# Fitting a nanobody to tropinone reductase I

The chemical problem at this site is how to cover a surface crowded with charges. On tropinone reductase I from flowering plants (Mesangiospermae), the patch combines helices and strands, with carboxylates and basic side chains scattered among small hydrophobic spots. A binder that buries these polar groups must replace the water they lose.

Target sequence: MAELREKWSLKGTTALVTGGSKGIGYAIVEELANFGARVYTCSRNENELQECLDIWRKKGLKVEGSVCDLLSRTEREKLMKTIEDVFDGKLNILVNNAGVAIHKEAKDFTKQDYNIIMGTNFEAAYHLSQIAYPLLKASQNGNVIFVSSIAGFSALPSLSLYSASKGAINQMTKNLACEWAKDNIRVNSVAPAVILTPQIETAIKV

Starting nanobody: QVQLVESGGGLVQAEGSLRLSCLVSGDIFRNLTMGWYRQAPGKQREFVARINVYDEIKYADSVRGRFTISKDNSKKTLYLQMGSLQPEDTAVYYCRLLNMNEYWGQGTQVTVSS

Predicted structure:
């Protein structure tokens, strides 16, 4: 058992997962760390992040993290500098998971809603991938994963901006996959199943 | 607010030893990676050593085998035991919290005479 698990291990692998203090991000962090990766994560909520890090530490999972407002270009740059320092200039895996959804009829979305959705879901993911590129290339086996959504392929009620942001991610994934193949950097997206919530269930039944 | 206070620097002869301390005070993140950096006159600040919450340690090549980083969580203190000191180790030594943005101490001077 231990010898077979070592053959499928991520030991020596470094990963950055954005938005790892909740939901899918939390599960991704825990799974990567369970396979032996060194994982760095970030969240806007300091208390929530500290609680997660305490839990992972008690489980013996090698996870570190810091607070980062992904809407801030400057904070994204500081995050990546920390990643460079902590991972000694090499990043194997970047998971762009952080995202936000706001539900409104299209006529009711504001400029602020647009800035929050597109800034978080698309701009931050794109910019982090840009500034991570030297670290991904230095690893000689880089992987970038964008967490998309089925909403990027299907018309879901009240989600026009969110869906547009995920559609943009889908296209960006294709473009970067082609462009970065020469540098041994794989780029993929995952579209997790829509988690049925009261709001989503109501919208679907209309 | 967070404060970092370095101490333990001074003048020492070559092959001598010093122990630096960094007291961390204020409302700090519990899961910290902490480190030492140094800056010689006219040079850029350079990495010396770091230790994370899992006690995983990294040293710069120039100090490996001569310096030892450690911490005492109950005293909120980071240490750097410096042995076999050489004139090239002369610098201002700074403490840093790597996963809290831009928190540096004021530094402590280490001077190694030949």
């Amino acid at each position: 058992m231990a010898e077979l698990r070592e053959k499928w291990s991520l030991k020596g692998t470094t990963a950055l997962v954005t938005g790892g203090s909740k939901g899918i991000g939390y599960a991704i962090v825990e799974e990567l760390a369970n396979f032996g990766a060194r994982v760095y994560t970030c969240s806007r909520n300091e208390n929530e992040l500290q609680e997660c890090l305490d839990i992972w530490r008690k489980k013996g999972l090698k996870v570190e993290g810091s607070v980062c407002d992904l809407l801030s270009r400057t904070e994204r740059e500081k995050l990546m500098k920390t990643i460079e320092d902590v991972f000694d200039g090499k990043l194997n895996i970047l998971v762009n998971n952080a995202g936000v959804a706001i539900h409104k009829e299209a006529k009711d979305f504001t400029k602020q809603d647009y800035n929050i959705i597109m800034g978080t879901n698309f701009e931050a993911a794109y910019h982090l991938s840009q500034i991570a590129y030297p670290l991904l290339k230095a690893s000689q086996n880089g992987n970038v994963i964008f967490v998309s959504s089925i909403a990027g392929f299907s018309a879901l009620p009240s989600l026009s901006l969110y869906s547009a942001s995920k559609g943009a991610i889908n296209q960006m994934t294709k473009n970067l996959a082609c462009e970065w193949a020469k540098d041994n950097i794989r780029v993929n997206s995952v579209a997790p199943a829509v988690i049925l919530t009261p709001q989503i269930e109501t919208a679907i039944k209309v | 607010q967070v404060q970092l206070v370095e101490s333990g620097g001074g003048l020492v002869q070559a092959e001598g030893s010093l122990r630096l301390s960094c007291l961390v005070s204020g409302d700090i993140f519990r899961n910290l990676t902490m480190g030492w950096y140094r800056q010689a006159p006219g040079k850029q600040r350079e990495f010396v050593a770091r230790i994370n919450v899992y006690d995983e340690i990294k040293y710069a090549d120039s100090v490996r085998g001569r310096f030892t980083i450690s911490k005492d969580n109950s005293k909120k203190t980071l240490y750097l035991q410096m042995g076999s000191l050489q004139p090239e180790d002369t610098a201002v030594y700074y403490c840093r919290l790597l996963n809290m943005n831009e928190y540096w101490g004021q530094g402590t001077q280490v001077t190694v005479s030949s």

Nothing here has been measured: all structures and outcomes are predictions. Numbering runs sequentially along each chain and follows no antibody scheme. Every change is in the binder, and each round is compared with the template, the best design up to that point.

In the starting model, binder CDR1 lies against the target helix bearing Gln50 and Asp54. CDR2 stretches from target Arg57 past Lys62 to Asp88, while CDR3 reaches Gly65, Thr82 and Asp85.

## Round 1: p.Thr33Ser/p.Asn99Tyr

Binding to the target after p.Thr33Ser/p.Asn99Tyr is predicted to be greatly reduced. In CDR1, Ser33 drops the hydrogen bond that threonine made to target Glu64. In CDR3, Tyr99 gives up asparagine's bond to the target Gly65 backbone and only grazes Gln50. The binder shifts, and its Arg30 loses a salt bridge to target Asp54. New CDR2 contacts apparently fail to compensate.

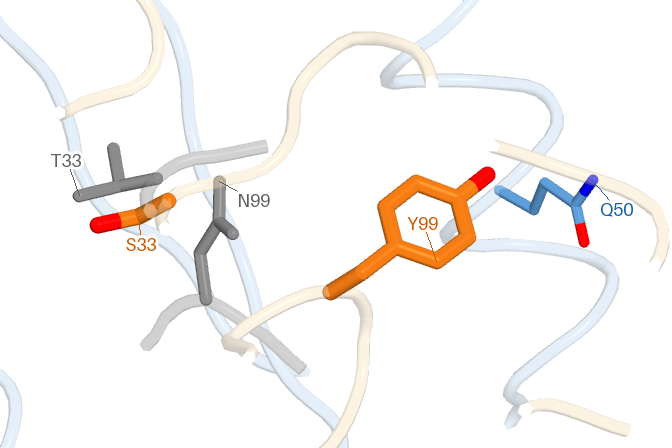
The p.Thr33Ser/p.Asn99Tyr changes near target Gln50, with old side chains gray, new ones orange and target residues blue. In every panel, a dashed line is a polar contact in that particular model; a bond that most other predictions lack is treated as absent in the text.

## Round 2: p.Thr33Leu/p.Glu102Gln

The set p.Thr33Leu/p.Glu102Gln underperforms the template by a wide predicted margin. Leucine has no hydroxyl for target Glu64 and, in a shifted pose, rests against Asp85, probably a poor partner for a hydrocarbon. Binder Asn31 loses its bonds to target Gln50 and Asp54. CDR3 position 102, previously just brushing target Lys78, makes no lasting contact.

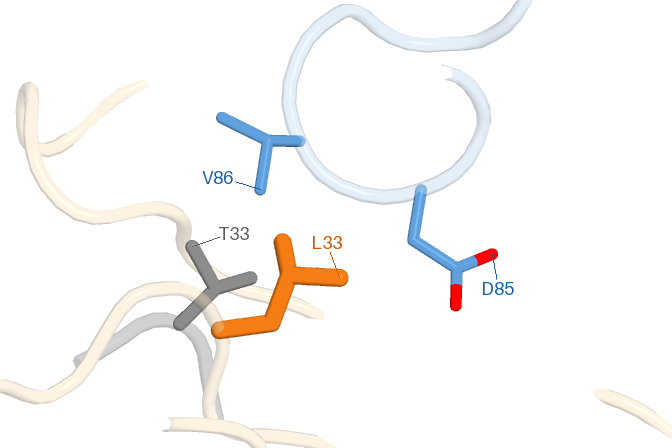
The p.Thr33Leu change beside target Asp85 and Val86, with the old binder superposed on the new pose.

## Round 3: p.Phe29Val/p.Arg30Ser/p.Leu98Pro

With p.Phe29Val/p.Arg30Ser/p.Leu98Pro, binding is expected to decrease sharply. The variant cannot be placed reliably, so only the old contacts offer clues. Binder Phe29 covered a patch around target Leu49 and Leu53, and Arg30 paired with Asp54; both replacements are much shorter. Proline, lacking an amide hydrogen, may also disrupt the backbone bond from binder position 98 to target Thr82.

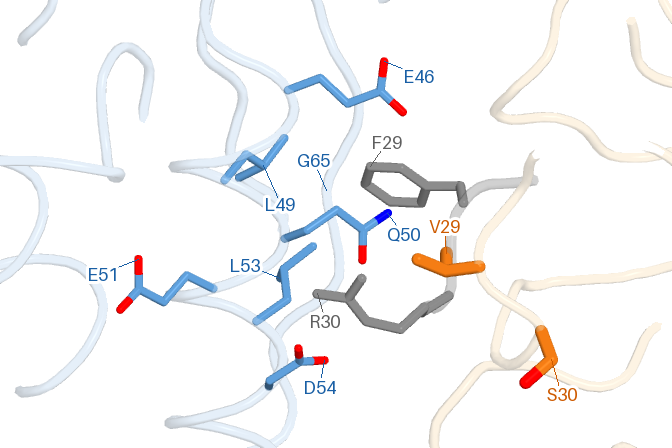
The p.Phe29Val/p.Arg30Ser changes laid onto the earlier pose, near target Leu49, Gln50, Leu53 and Asp54.

## Round 4: p.Thr33Ser/p.Val53Ser/p.Asn99Tyr/p.Asn101Tyr

Predicted binding after p.Thr33Ser/p.Val53Ser/p.Asn99Tyr/p.Asn101Tyr is improved, and this variant becomes the template. The pose shifts. In CDR2, Val53 leaned on target Arg57, whereas Ser53 hydrogen-bonds to Glu64 through both side chain and backbone, taking over a partner that Ser33 now hardly reaches. Binder Tyr99 settles against target Gln50. Asn101 only skimmed target Lys78, but Tyr101 lies on Val67 and bonds to Glu46. Binder Tyr37, in the framework, and Arg50 gain polar contacts with target Asp85.

Round 1 contained the same Ser33 and Tyr99, so the difference comes from Ser53, Tyr101 or both. Each plausibly helps by offering a hydroxyl to a carboxylate.

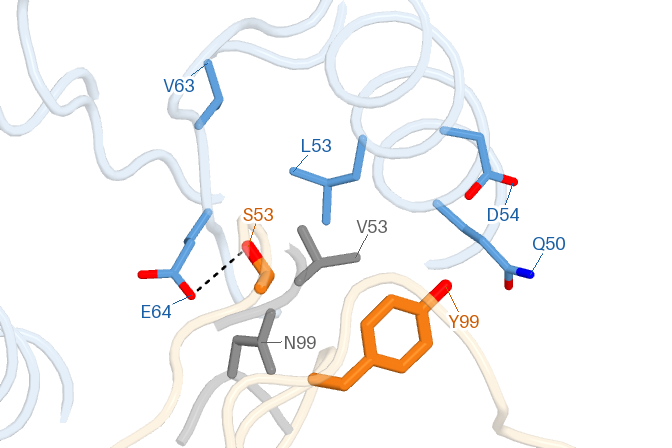
The p.Val53Ser/p.Asn99Tyr changes near target Gln50, Leu53 and Glu64, with the old binder superposed on the new pose.

## Round 5: p.Asn31Ser/p.Ser53Gln/p.Tyr54Gly

In the predictions, p.Asn31Ser/p.Ser53Gln/p.Tyr54Gly falls far short of the template. Binder Tyr54 bonded to target Arg38 and lay across Lys62 and Glu64; glycine does none of this. Gln53 keeps the backbone bond to target Glu64 but turns its side chain to the Val63 backbone, and Ser31 loses the bond to target Asp54. Removing the ring looks costly, though it is not tested alone.

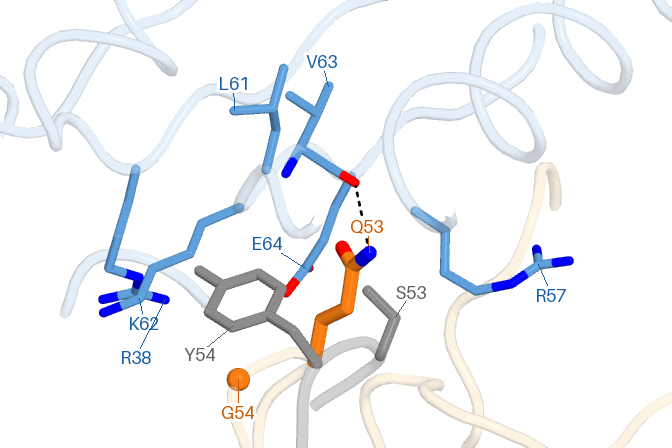
The p.Ser53Gln/p.Tyr54Gly changes among target Arg38, Lys62, Val63 and Glu64.

## Round 6: p.Arg30Lys/p.Arg50Lys/p.Tyr54Leu/p.Leu98Phe

Once p.Arg30Lys/p.Arg50Lys/p.Tyr54Leu/p.Leu98Phe is introduced, binding is expected to drop steeply. The lysines preserve charge, yet Lys30 loses the salt bridge to target Asp54, and Lys50 bridges to Asp88 but no longer to Asp85. Arginine's broad guanidinium is probably better at spanning neighboring carboxylates. Leu54 touches target Arg38 without bonding to it, Phe98 trades target Tyr40 for Val86, and binder Ser53 loses its bonds to Glu64.

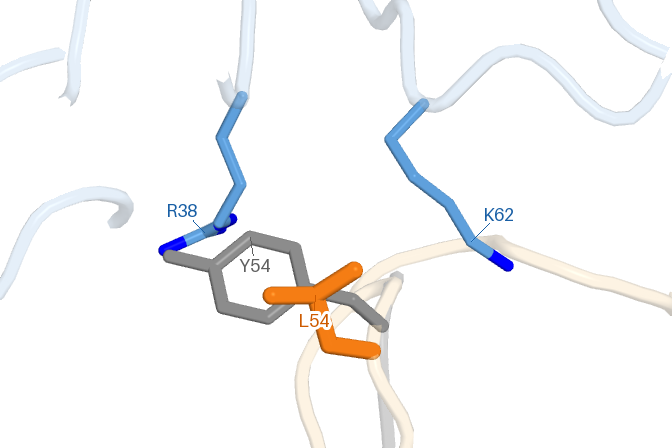
The p.Tyr54Leu change beside target Arg38 and Lys62, with the old binder superposed on the new pose.

## Round 7: p.Tyr54Thr/p.Arg96Gln/p.Tyr99Asn/p.Tyr101Phe

Modelled binding after p.Tyr54Thr/p.Arg96Gln/p.Tyr99Asn/p.Tyr101Phe is much reduced, and no dependable complex emerges. Neutral Gln96 cannot reproduce arginine's salt bridge to target Asp85, and Phe101 lacks the hydroxyl that met Glu46. Binder positions 54 and 99 lose the rings that rested on target Lys62 and Gln50, respectively. Any of these losses could contribute.

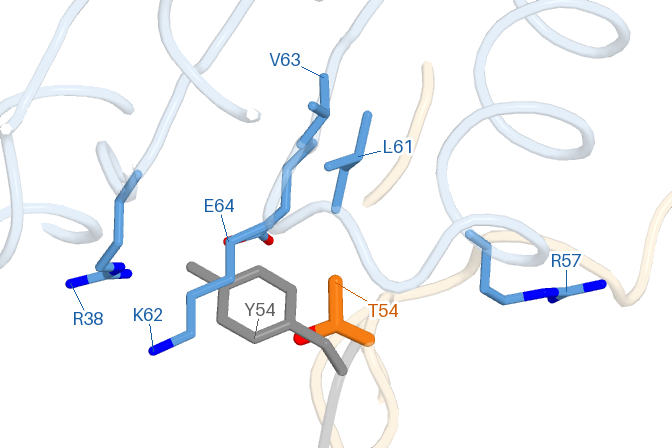
The p.Tyr54Thr change with target Arg38, Lys62 and Glu64.

## Round 8: p.Tyr54Gln/p.Asp55Glu/p.Arg96His/p.Met100Arg

The set p.Tyr54Gln/p.Asp55Glu/p.Arg96His/p.Met100Arg is predicted to trail the template badly, and its placement is uncertain. Binder Met100 lay among target Leu49, Leu53 and Val67, a greasy setting likely to suit arginine poorly. His96 is shorter than arginine and mostly neutral, a doubtful partner for target Asp85. The ring at binder position 54 is gone too, while Asp55 had only fleeting contact with target Arg57.

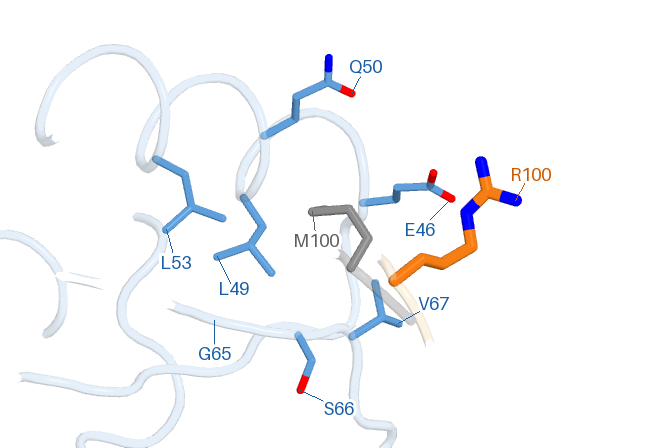
The p.Met100Arg change laid onto the earlier pose, among target Leu49, Leu53 and Val67.

## Round 9: p.Tyr54His/p.Tyr99Phe/p.Tyr101Phe

With p.Tyr54His/p.Tyr99Phe/p.Tyr101Phe, binding is expected to weaken greatly. No convincing pose is found, although all three positions remain aromatic. The hydroxyls are gone, including those of binder Tyr54 and Tyr101, which bonded to target Arg38 and Glu46. This suggests that a ring alone is insufficient at one or more of these positions.

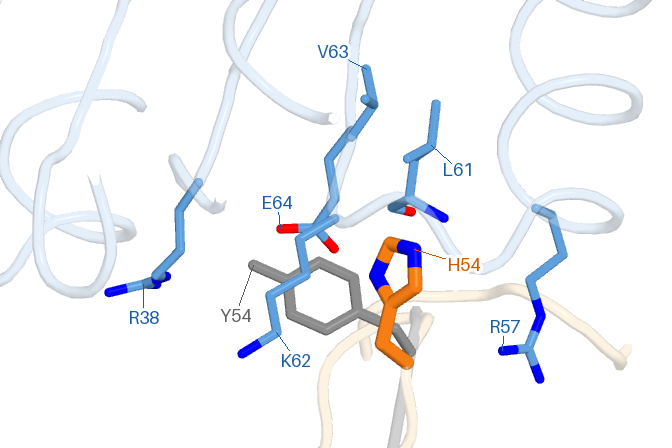
The p.Tyr54His change laid onto the earlier pose, near target Arg38, Lys62 and Glu64.

## Round 10: p.Asn52Thr/p.Met100Leu

Predicted binding after p.Asn52Thr/p.Met100Leu is improved, and both changes enter the template. Leu100 touches less of the target than methionine did, but stays against Leu49 and Gln50 and adds a backbone bond with Gly65 to the existing pairing with Val67. A compact hydrophobic side chain may fill the spot while letting CDR3 lie along the target strand. Thr52, like the asparagine before it, is marginal to the interface, though binder Ser33 now bonds to target Glu64. The two changes share the credit.

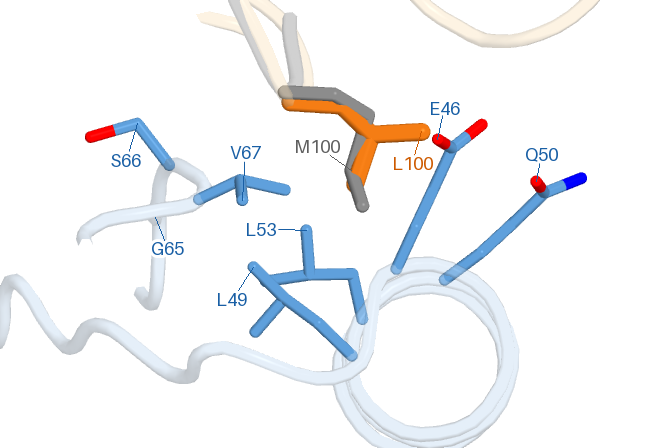
The p.Met100Leu change beside target Leu49, Gln50, Gly65 and Val67.

## Round 11: p.Asn31His/p.Ser53Arg/p.Leu98Phe/p.Tyr99Glu

The set p.Asn31His/p.Ser53Arg/p.Leu98Phe/p.Tyr99Glu greatly underperforms the template in the predictions and yields no trustworthy pose. Arg53 could in principle pair with target Glu64, but it may be too large for serine's niche near Arg57. Glu99 puts a charge where tyrosine covered target Leu53. His31 and Phe98 add bulk where their predecessors met target Arg57 and Tyr40.

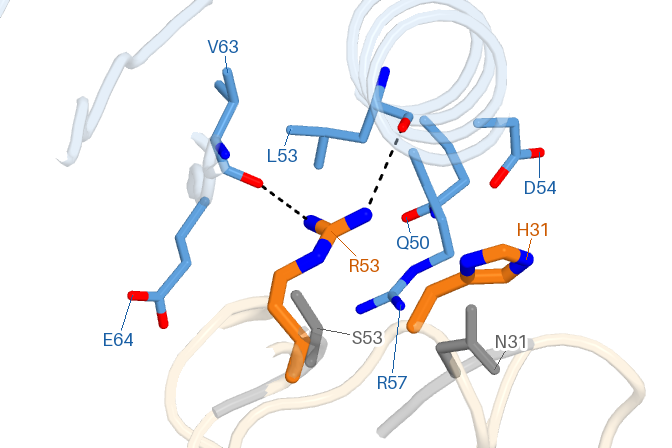
The p.Asn31His/p.Ser53Arg changes near target Asp54, Arg57 and Glu64.

## Round 12: p.Thr52Asn/p.Tyr99Asn/p.Leu100Gly

Once p.Thr52Asn/p.Tyr99Asn/p.Leu100Gly is introduced, binding is expected to fall markedly. Asn99 leaves target Leu53, and Gly100 loses both the contact with Leu49 and the backbone pairing with Gly65 and Val67. Binder Tyr37 also lets go of target Asp85. Asn52 sits closer against target Glu64, but that seems small recompense for a loosened CDR3.

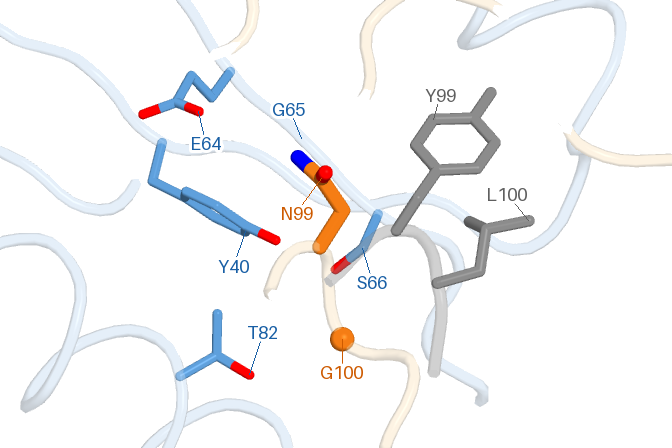
The p.Tyr99Asn/p.Leu100Gly changes near target Tyr40, Gly65 and Ser66, with the old binder superposed on the new pose.

## Round 13: p.Asn31Lys/p.Leu32Ala/p.Met34Leu

Modelled binding after p.Asn31Lys/p.Leu32Ala/p.Met34Leu is improved, and all three CDR1 changes are carried forward. Asn31 merely rested on target Arg57, whereas Lys31 forms a salt bridge with Asp54. That gain plausibly outweighs the like charge of Arg57 nearby and the lost bonds from binder Ser33 to target Glu64 and from Ser53 to Arg57. Binder positions 32 and 34 have no persistent target contact before or after, so any contribution from them is presumably indirect.

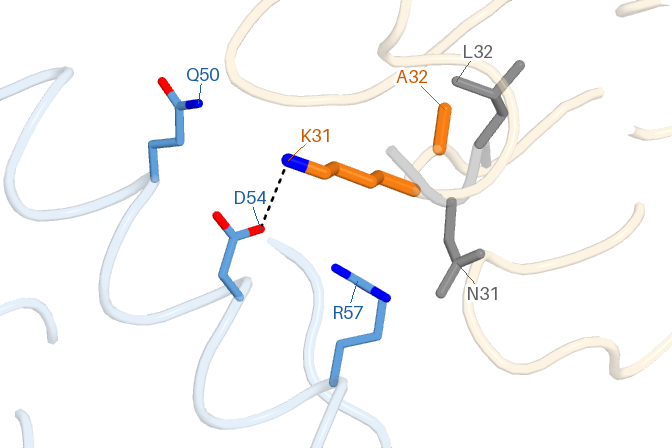
The p.Asn31Lys/p.Leu32Ala changes near target Gln50, Asp54 and Arg57.

## Round 14: p.Ser33Asn/p.Thr52Arg/p.Leu100Gly/p.Glu102Lys

The set p.Ser33Asn/p.Thr52Arg/p.Leu100Gly/p.Glu102Lys is predicted to underperform the template. Three marginal binder positions gain partners: Asn33 bonds to target Glu64, Lys102 to Thr82, and Arg52 bridges to Asp88, albeit close to positive Arg38. However, Gly100 keeps only its backbone pairing, leaving target Leu49 and Gln50, while binder Tyr54 and Tyr101 lose their hydrogen bonds. The added polar contacts apparently do not cover these losses.

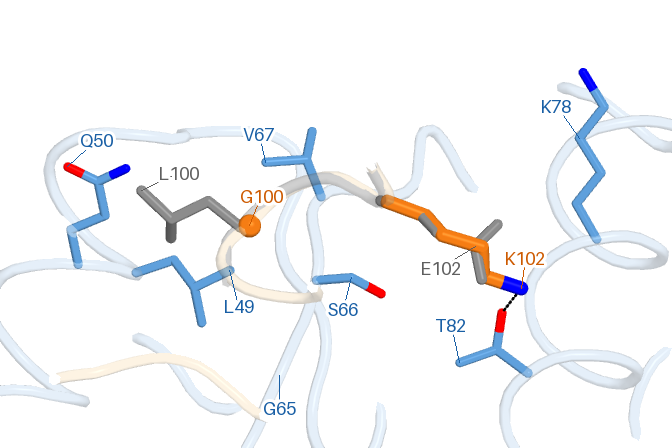
The p.Leu100Gly/p.Glu102Lys changes with target Leu49, Gly65, Val67 and Thr82.

## Round 15: p.Tyr54Glu/p.Leu100Ala

With p.Tyr54Glu/p.Leu100Ala, binding is expected to decrease substantially. Glutamate might seem a natural partner for target Arg38 or Lys62, but it engages neither and only brushes Arg57 and Leu61. Neighboring binder Ser53 comes away from target Glu64, hinting that the tyrosine helps seat this turn. Ala100 retains the backbone pairing but no longer reaches target Leu49.

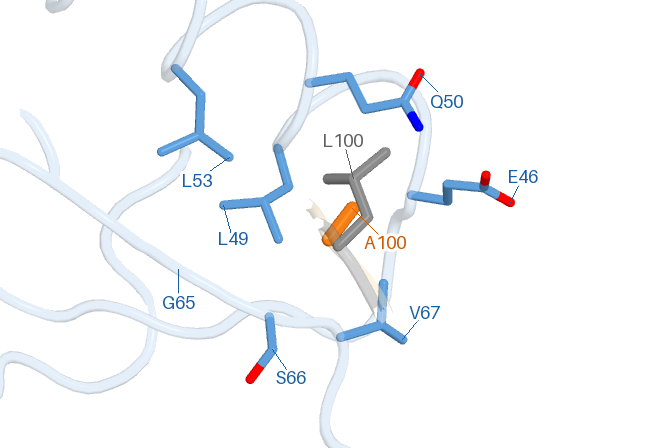
The p.Leu100Ala change near target Leu49, Gln50, Gly65 and Val67.

## Round 16: p.Arg50Lys/p.Ser53Ile/p.Lys58Arg/p.Tyr101Phe

Predicted binding after p.Arg50Lys/p.Ser53Ile/p.Lys58Arg/p.Tyr101Phe is strongly reduced. Ile53 and Phe101 still touch target Glu64 and Glu46, respectively, but without hydrogen bonds, probably leaving those carboxylates covered and poorly satisfied. Lys50 again forfeits the salt bridge to target Asp85. Arg58 keeps lysine's bridge to target Asp88 but brings its charge near Arg38, which loses its bond to binder Tyr54.

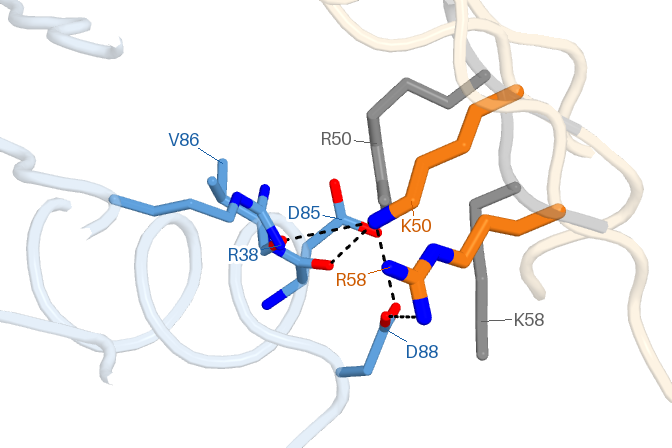
The p.Arg50Lys/p.Lys58Arg changes among target Arg38, Asp85, Val86 and Asp88.

## Round 17: p.Arg50Lys/p.Thr52Leu/p.Tyr99His/p.Leu100Phe

The set p.Arg50Lys/p.Thr52Leu/p.Tyr99His/p.Leu100Phe lags far behind the template in predicted binding. Phe100 touches more of the target than leucine did but loses the backbone bond with Gly65, perhaps because its bulk holds the loop away. His99 bonds to target Gln50, giving up tyrosine's contact with Leu53 and its bond to Asp54. Lys50 once more lacks the bridge to target Asp85, and Leu52 stays peripheral.

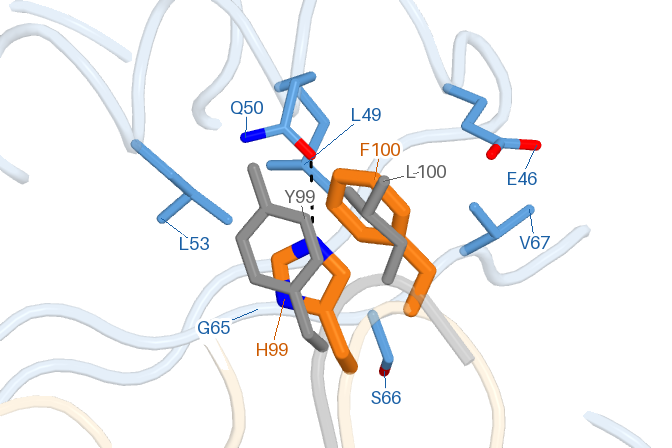
The p.Tyr99His/p.Leu100Phe changes near target Gln50, Leu53, Gly65 and Val67.

## The final design

The best design is the round 13 variant, which also carries the changes from rounds 4 and 10. It is predicted to bind far better than the starting nanobody, and its interface is modelled with confidence.

Final sequence: QVQLVESGGGLVQAEGSLRLSCLVSGDIFRKASLGWYRQAPGKQREFVARITSYDEIKYADSVRGRFTISKDNSKKTLYLQMGSLQPEDTAVYYCRLLYLYEYWGQGTQVTVSS

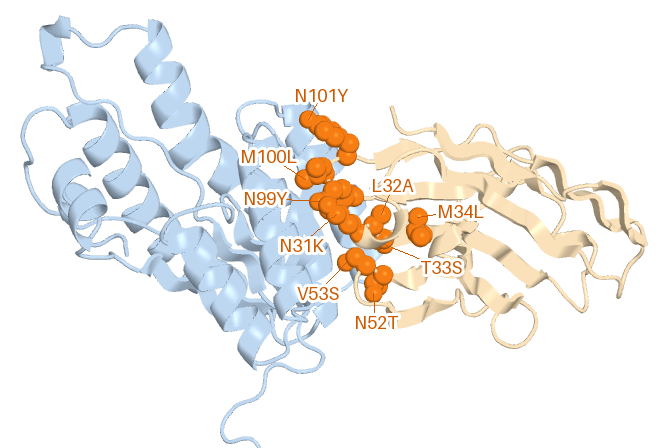
The final complex, with the target pale blue, the binder pale orange and side chains that differ from the start as orange spheres.

## What this target wants

Since changes always came in groups, preferences at single positions are inferences. In CDR3, the predictions favor a medium-sized hydrophobic residue, Leu100, against target Leu49, with its backbone paired to Gly65 and Val67. Around it, binder Leu98 covers target Tyr40 and Thr82, while Tyr99 and Tyr101 combine ring contacts with hydrogen bonds to target Asp54 and Glu46.

In CDR2, they favor a small hydroxyl side chain, Ser53, for target Glu64, and Tyr54 to lie over Lys62 and bond to Arg38. Positive charges should face the target's aspartates: binder Lys31 at Asp54, Arg96 at Asp85, Lys58 at Asp88, and Arg50 between Asp85 and Asp88. Binder Tyr37 adds a hydroxyl for target Asp85, and Glu56 pairs with target Lys62.

The predictions disfavor variants that strip these hydroxyls, replace Tyr54, enlarge Ser53, put lysine at binder position 50, or make position 100 tiny, aromatic or charged. On this surface, keeping an arginine's charge or a tyrosine's ring appears insufficient unless the side chain also reaches its polar partners.